# Mutating a minibinder against a Streptomyces AraC family regulator

The target is an AraC family transcriptional regulator from Streptomyces.

Target sequence: MTSPSVNQAILRVVEEMHEHLDQELTIDDMARVAMFSKFHFTRIFRHTTGTSPRRFLSALRIQEAKRLLVSTDMSVADVSSRVGYSSVGTFSTRFKTCVGVSPSMYRESGGDVSALGPVPVRTGDEGPAPLAIRGRVVLPGDRPLGQVFIGLFPSAILQGRPVRHTVMDGPGPFQLHDVPPGTWHVLAYSVPYGTPLPAGRGGYAPDTLSVGRYGPVTVQPGVAVLPADIVLRPADPLDPPILVALSGRDLHAPAAA

Starting minibinder: SELKNKTVIISKKILEKLTDDQFEEFDDLVDKLEDQAKQLGIDSDLKFETDEEGNIVAKLTSEEAEKAFEKVKDYLRSVLSEEDYKKLFER

Structure prediction before any mutation:
Amino acid sequence: MTSPSVNQAILRVVEEMHEHLDQELTIDDMARVAMFSKFHFTRIFRHTTGTSPRRFLSALRIQEAKRLLVSTDMSVADVSSRVGYSSVGTFSTRFKTCVGVSPSMYRESGGDVSALGPVPVRTGDEGPAPLAIRGRVVLPGDRPLGQVFIGLFPSAILQGRPVRHTVMDGPGPFQLHDVPPGTWHVLAYSVPYGTPLPAGRGGYAPDTLSVGRYGPVTVQPGVAVLPADIVLRPADPLDPPILVALSGRDLHAPAAA
Amino acid sequence: SELKNKTVIISKKILEKLTDDQFEEFDDLVDKLEDQAKQLGIDSDLKFETDEEGNIVAKLTSEEAEKAFEKVKDYLRSVLSEEDYKKLFER
């Protein structure tokens, strides 16, 4: 973890992003706000938040778009302009990539739509062992109990369809089966049992959302993967938003397989 | 091959000429190379730091690290003018 003064500098940048979603906020502008050199800023930002400054800003734009689509009658074109896109086509493509469904579908569902798709049918451990990631998720006793989503993503942002996922009734051991070779991030979050989705302005209230991550991990044949142990903690402004569309069914009904 | 200590200074002044898109691509490349070095257990051989003036200090202590750094030089050569590229390694 970074020092408190470094965290405050990065928080100032994230606050600046929130205030100027519709504007071009350059890396130079962000570095000036943080009072770091450009390169030092980007390295610190990535170590602190898990992603690059521009990817973080892009994620915040999509999060606001999710909110506007469900809380207003603005057209998709107007939403795209409000969150800083000059092209509705580019916006719609980015939204679908990050959220997993089109802006229109997201609006139509009121935000209660799943990007996860059908639960894969699991085969037993017959034959050669497939590549897997396993670990344990801990939810500290001061956090409310809830279901735990765990997903495997190519980046440190909960966006797009996870390569693999599981939902557990609570903290404990997990396994992601049939993991393809590659470099992945294990991303996890939990909300209290019975929490409606979406909560608040396109996201969960900070005092209800617990998050954690492990990675990057490289998965390849013949190479053992260390346990991906995750201790959940309260989400904070330095965490990237949760972009992938998840319905109440995804979090309140454990995976069938 | 024999271990070598090599320090390369990448000028802040010249890097500031990159567009935001180019700088993000540069940062992504550095991050990718550091991750690959860590996975191969050679992360001590490839380090990118910043000096007090904001220049990048690349410390390269193996042939593998030097090879990885050539990817950085190739990228910078592709996006900078020949004049600026030559100046990149001066303080």
């Amino acid at each position: 973890m970074t020092s408190p003064s470094v965290n405050q500098a990065i928080l100032r940048v994230v606050e600046e992003m929130h205030e100027h979603l519709d504007q071009e906020l350059t890396i130079d502008d962000m570095a000036r706000v943080a009072m770091f050199s450009k390169f030092h800023f980007t390295r610190i930002f990535r170590h602190t938040t898990g992603t690059s400054p521009r990817r973080f800003l892009s994620a915040l734009r999509i999060q606001e778009a999710k909110r506007l689509l469900v809380s207003t009658d603005m057209s998709v074109a107007d939403v795209s302009s409000r969150v800083g896109y000059s092209s509705v086509g580019t916006f719609s493509t980015r939204f679908k990539t990050c959220v997993g469904v089109s802006p229109s579908m997201y609006r139509e569902s009121g935000g209660d739509v799943s990007a996860l798709g059908p639960v894969p049918v699991r085969t037993g451990d017959e034959g050669p062992a497939p590549l897997a990631i396993r670990g344990r998720v801990v939810l500290p006793g001061d956090r409310p109990l809830g279901q735990v989503f765990i997903g495997l993503f190519p980046s440190a942002i909960l966006q797009g369809r996870p390569v693999r996922h599981t939902v557990m009734d609570g903290p404990g051991p997990f396994q992601l089966h049939d993991v393809p070779p590659g470099t992945w991030h294990v991303l996890a979050y939990s909300v209290p049992y019975g929490t409606p989705l979406p909560a608040g302005r396109g996201g969960y209230a900070p005092d209800t959302l617990s998050v954690g991550r492990y990675g990057p991990v490289t998965v390849q044949p013949g190479v053992a993967v260390l346990p991906a142990d995750i201790v959940l903690r309260p989400a904070d402004p330095l965490d990237p938003p949760i972009l992938v569309a998840l319905s109440g069914r995804d979090l309140h009904a454990p995976a069938a397989a | 091959s024999e271990l070598k200590n090599k320090t390369v200074i990448i000028s802040k002044k010249i890097l500031e000429k990159l567009t935001d898109d180019q700088f993000e691509e540069f940062d992504d490349l550095v991050d990718k190379l550091e991750d690959q070095a860590k996975q191969l257990g050679i992360d001590s051989d490839l380090k990118f730091e910043t000096d007090e003036e904001g220049n990048i200090v690349a410390k390269l202590t193996s042939e593998e690290a030097e090879k990885a750094f050539e990817k950085v030089k190739d990228y910078l050569r592709s996006v900078l003018s020949e004049e600026d590229y030559k100046k990149l390694f001066e303080r």

Every structure and outcome here is a computed prediction, and none rests on measurement.

## Round 1: Val30→Pro

The predicted effect of Val30→Pro on binding is strongly negative. Val30, in the binder's second helix, rests against the target's Phe39, whereas the mutant has no reliable pose. Proline lacks a backbone NH and probably disrupts the helix. The starting design remains the incumbent, the best design so far.

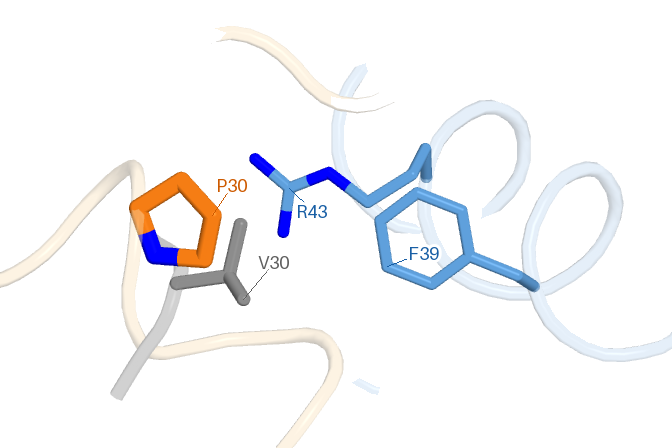
Val30→Pro overlaid on the earlier design's pose near target Phe39 and Arg43, with the old side chain gray, the new one orange and target residues blue. The close-ups each come from a single predicted structure, whose polar contacts are dashed; the text goes by what most predictions agree on, which may be fewer bonds.

## Round 2: Glu24→Asp and Asp31→Ser

Relative to the incumbent, Glu24→Asp with Asp31→Ser weakens the predicted association. Both sit in the second helix. The shorter Asp24 keeps the hydrogen bond to target Ser52 but only touches Arg54, with which glutamate forms a salt bridge. Ser31 trades a salt bridge to target Arg43 for a hydrogen bond to Arg46, and binder Asp27 also loses its bridge to Arg43. Reduced charge pairing may be responsible, and the pair is dropped.

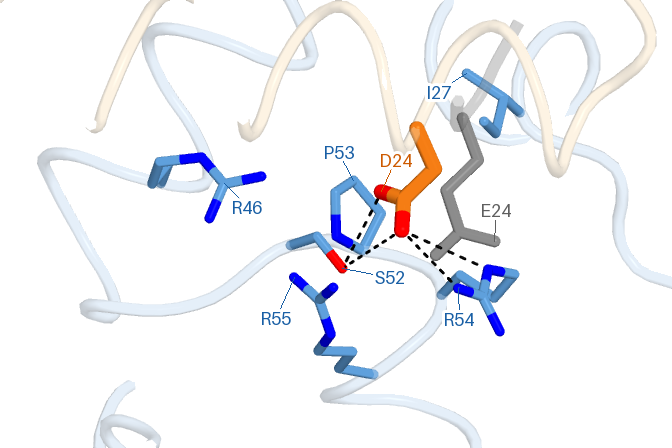
Glu24→Asp with target Ser52, Arg54 and neighboring residues.

## Round 3: Asp28→Asn

Per the model, Asp28→Asn probably impairs recognition severely. Asp28, in the same helix, forms salt bridges with target Arg46 and Arg55, while asparagine manages only a hydrogen bond to Arg46. Elsewhere, the binder loses Asp20's packing on Arg54, Glu24's hydrogen bond to Ser52 and Asp27's bridge to Arg43. The two side chains have nearly the same shape, which points to the negative charge as what matters. Asp28 stays.

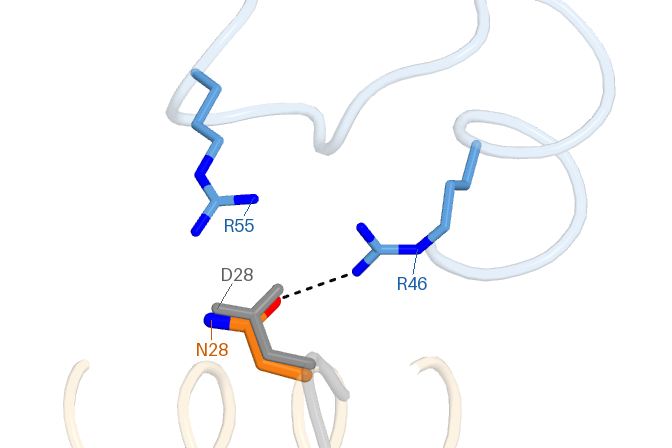
Asp28→Asn beside target Arg46 and Arg55.

## Round 4: Glu24→Asp and Asp31→Glu

Scoring Glu24→Asp with Asp31→Glu suggests much poorer binding. Asp24 now merely grazes target Arg46 and Ser52, without glutamate's hydrogen bond or salt bridge. Glu31 lies against Arg46, but neither it nor binder Asp27 pairs with Arg43. Both mutations preserve charge, so an acid's reach apparently matters too. Neither is kept.

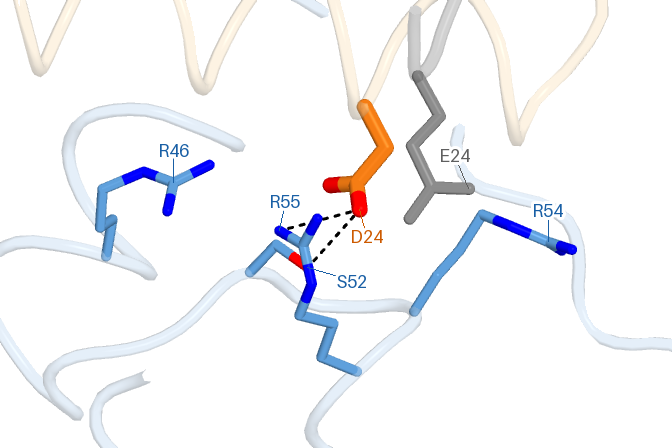
Glu24→Asp among target Arg46, Ser52, Arg54 and Arg55.

## Round 5: Leu18→Asp and Asp28→Tyr

Computed against the incumbent, Leu18→Asp with Asp28→Tyr is strongly negative for binding. The mutant has no dependable pose to inspect. Leu18 is a loop residue with no consistent target contact, while tyrosine at 28 removes the charge that pairs with target Arg46 and Arg55. That would fit round 3, although Asp18 may contribute. Both are discarded.

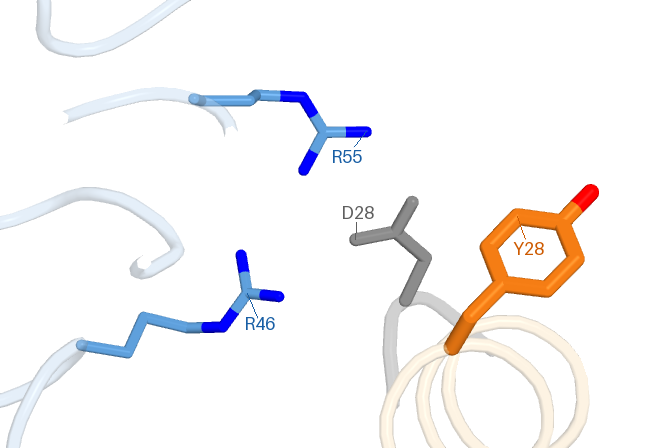
Asp28→Tyr overlaid on the earlier design's pose, with target Arg46 and Arg55.

## Round 6: Lys38→Phe and Thr50→Val

The predicted effect of Lys38→Phe with Thr50→Val is a large loss of binding. The binder's Lys38, in the second helix, has no stable target contact, and Thr50, in the second strand, leans on target His40. The mutant cannot be placed with confidence, and the old contacts do not explain why. The incumbent stands.

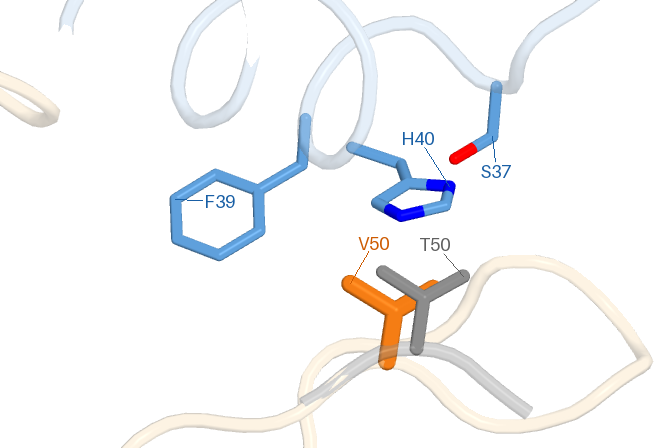
Thr50→Val near target Ser37, Phe39 and His40.

## Round 7: Asp31→Val

Relative to the incumbent, Asp31→Val strengthens the predicted association. Valine still packs against target Arg46 but gives up the salt bridge to Arg43, and binder Asp27 loses its bonds to Thr42 and Arg43. These losses do not explain a gain. Possibly a nonpolar side chain suits the hydrocarbon part of Arg46, or eases the crowding of acids along the helix. The Val31 design becomes the incumbent.

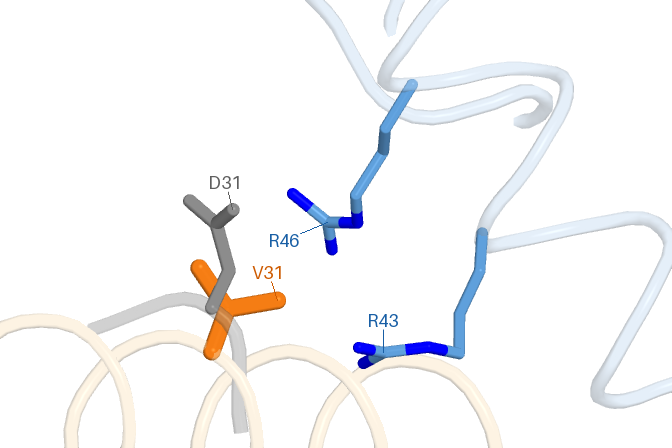
Asp31→Val beside target Arg43 and Arg46.

## Round 8: Asp35→His and Ile56→Val

Per the model, Asp35→His with Ile56→Val probably enhances recognition. Asp35 has no lasting target contact, whereas histidine packs against target Pro216 and hydrogen-bonds to Thr218. Binder Gln39 now touches Thr218 too. In the third strand, Val56 retains isoleucine's contact with target Phe39. Extending the interface from the second helix is a plausible cause, though neither mutation is tested alone. Both are carried forward.

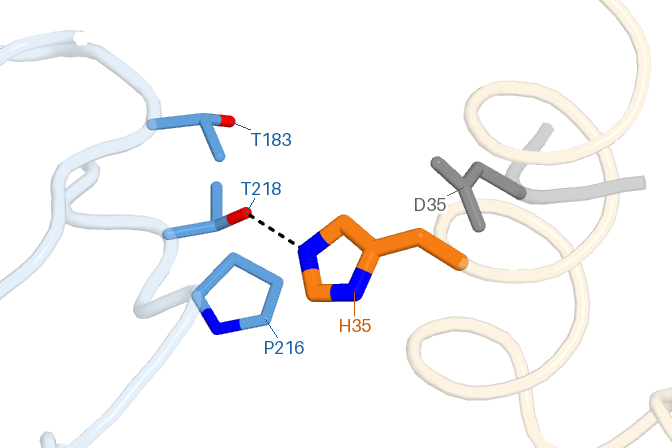
Asp35→His with target Thr183, Pro216 and Thr218.

## Round 9: Asp20→Glu and Phe23→Tyr

Scoring Asp20→Glu with Phe23→Tyr suggests poorer binding. Both lie early in the second helix. Glu20 still touches target Thr26, Ile27 and Arg54, but exchanges a hydrogen bond to Ile27's backbone for a backbone hydrogen bond with Arg54. Phe23 nestles among target Ile27, Lys38, Phe39 and Thr42, while tyrosine touches only Lys38, perhaps because its hydroxyl fits poorly. Binder Asp27 regains its bond to Thr42 and Thr50 reaches Phe39, but the pair is set aside.

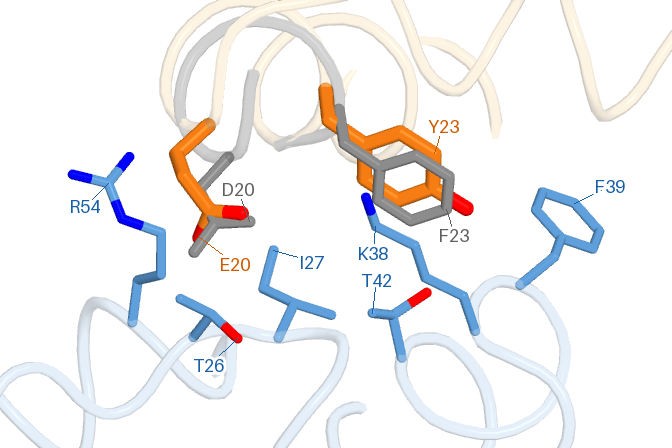
Asp20→Glu and Phe23→Tyr with target Thr26, Ile27, Lys38, Phe39, Thr42 and Arg54.

## Round 10: Phe23→Gln and Val31→Glu

Computed against the incumbent, Phe23→Gln with Val31→Glu is sharply negative for binding. Gln23 holds on to target Ile27 and Lys38 but loses Phe39 and Thr42. Glu31 replaces valine's packing with a salt bridge to target Arg46, while binder Asp27 loses its own bridge there and bonds to Thr42. The new bridge thus seems only to displace another, as nonpolar packing shrinks. Both mutations are rejected.

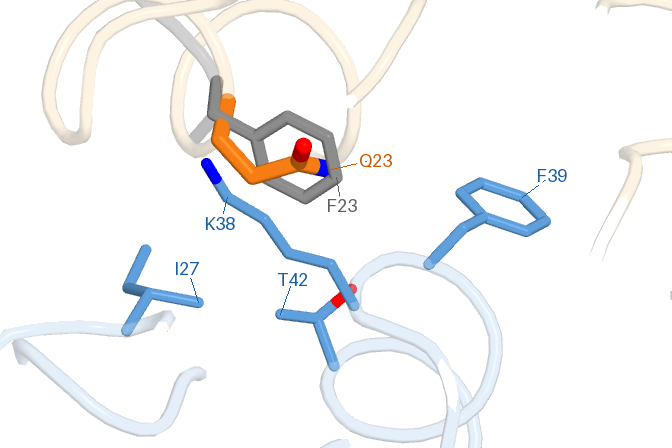
Phe23→Gln among target Ile27, Lys38, Phe39 and Thr42.

## Round 11: Leu18→Met and Glu24→Pro

The predicted effect of Leu18→Met with Glu24→Pro on binding is strongly negative. Either residue at 18 just brushes target Lys38. In this incumbent, Glu24 bonds to target Ser52 and pairs with Arg55, whereas proline only rests on Arg54. Binder Asp20 loses its packing on Ile27 and Arg54, although Leu15 gains a backbone hydrogen bond with target Lys38. Proline is the likelier cause, since it removes an acid and can distort the helix. The incumbent is unchanged.

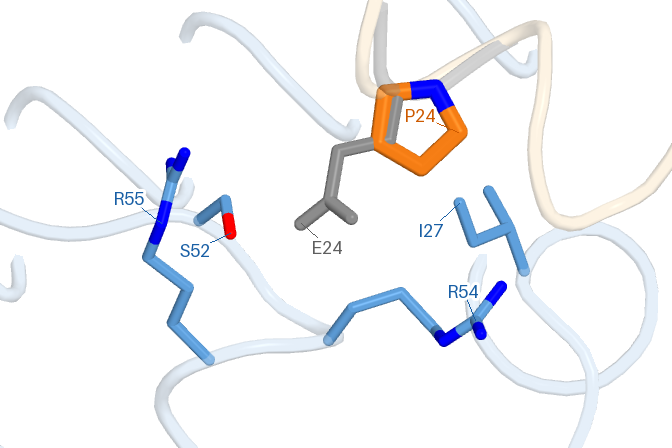
Glu24→Pro near target Ile27, Ser52, Arg54 and Arg55.

## Round 12: Asp20→Glu and Phe23→Met

Relative to the incumbent, Asp20→Glu with Phe23→Met weakens the predicted association. Glu20 keeps aspartate's contacts and adds a backbone hydrogen bond with target Arg54, but approaches the like charge of the target's own Asp28. Met23 touches target Ile27 and Lys38 without reaching Phe39 or Thr42, and binder Gln39 slips off Thr218. Every replacement for Phe23 loses that packing, suggesting that its ring fits best, though each comes with a second mutation. Neither change is retained.

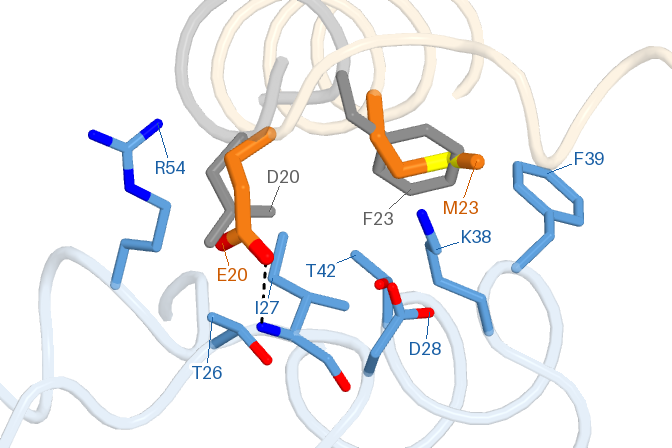
Asp20→Glu and Phe23→Met with nearby target residues, including Ile27, Asp28, Lys38, Phe39 and Arg54.

## Round 13: Asn5→Gly and Val30→Ile

Per the model, Asn5→Gly with Val30→Ile probably enhances recognition. Position 5 lies in a loop and makes no regular target contact with either residue. Val30 by now only skims target Phe39 and Arg43, whereas the larger isoleucine packs against Phe39. Filling that gap may explain the gain, though a role for glycine cannot be excluded. Both join the incumbent.

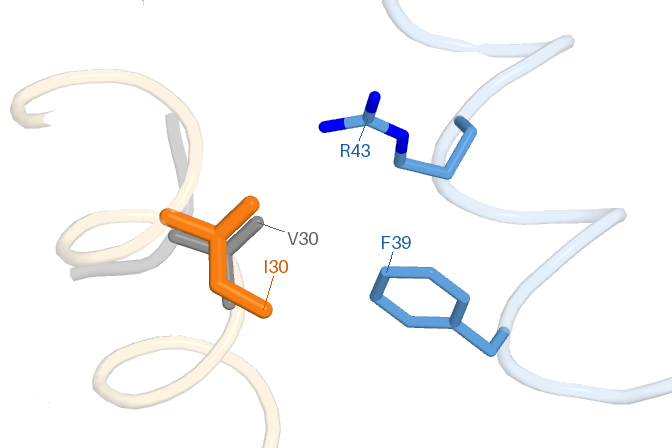
Val30→Ile beside target Phe39 and Arg43.

## Round 14: Asp20→Asn and Val56→Tyr

Scoring Asp20→Asn with Val56→Tyr suggests far poorer binding. No trustworthy pose emerges. Asparagine cannot reproduce Asp20's salt bridge with target Arg54, and tyrosine may be too bulky where valine or isoleucine fits against target Phe39. Either could be responsible, and both are dropped.

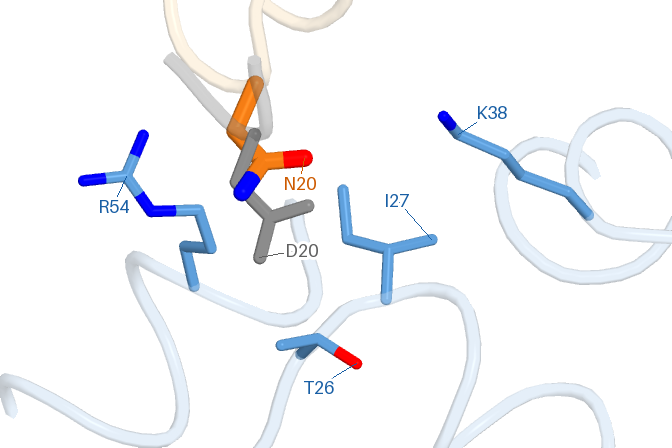
Asp20→Asn near target Thr26, Ile27, Lys38 and Arg54.

## Round 15: Arg91→Asn

Computed against the incumbent, Arg91→Asn is essentially flat for binding. This is the binder's C-terminal residue, and neither side chain engages the target consistently, which probably explains the indifference. Arg91 stays.

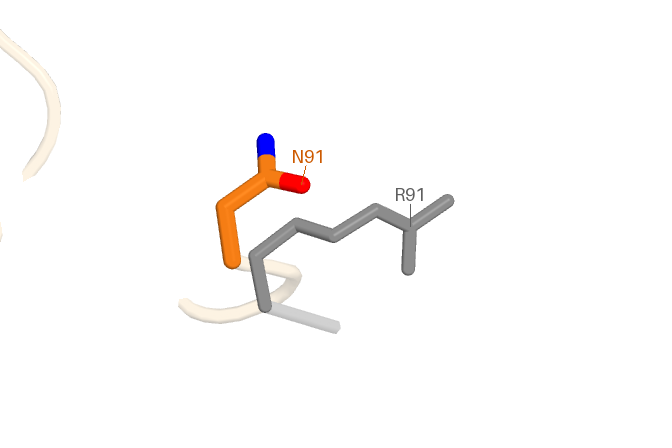
Arg91→Asn, with no target residue close enough to be drawn.

## Round 16: Thr50→Ala

The predicted effect of Thr50→Ala on binding is about neutral. Alanine touches target His40 as threonine does, so the hydroxyl appears dispensable. This hints that its removal alone does not account for round 6. The incumbent keeps Thr50.

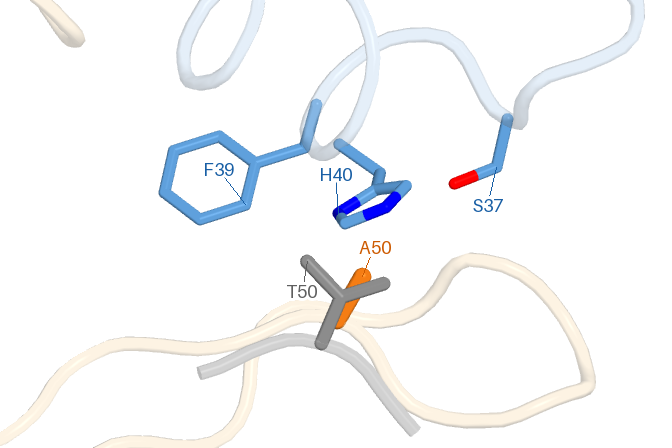
Thr50→Ala near target Ser37, Phe39 and His40.

## The resulting design

The best design is the one from round 13, carrying Asn5→Gly, Val30→Ile, Asp31→Val, Asp35→His and Ile56→Val. It is predicted to bind far better than the start, with a confidently modelled interface.

Final sequence: SELKGKTVIISKKILEKLTDDQFEEFDDLIVKLEHQAKQLGIDSDLKFETDEEGNVVAKLTSEEAEKAFEKVKDYLRSVLSEEDYKKLFER

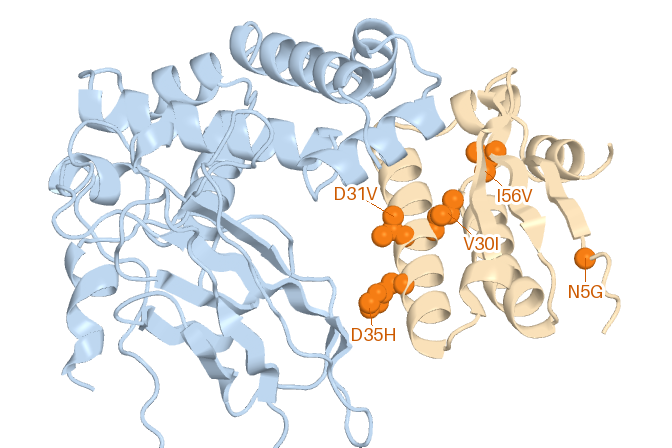
The final complex, with the target pale blue, the binder pale orange and side chains that differ from the start as orange spheres.

## What this target wants from a binder

The predictions favor an intact helix that presents acids to the target's arginines. Binder Asp20 and Asp21 pair with Arg54, Glu24 with Arg55, Asp27 with Arg46, Asp28 with Arg46 and Arg55, and Glu34 with Arg43. The evidence for needing a charge is clearest at 28, while position 31 does better with valine.

They also favor close nonpolar packing around target Phe39, supplied by binder Phe23, Phe26, Ile30, Phe48 and Val56. Binder His35 and Gln39 add polar side chains that hydrogen-bond to target Thr218, and position 50 accepts threonine or alanine against His40.

The predictions disfavor proline in the binding helix and a neutral residue at 28. On evidence from paired mutations, they also argue against replacing Phe23, changing the length or charge of the acids at 20 and 24, and placing a bulky ring at 56.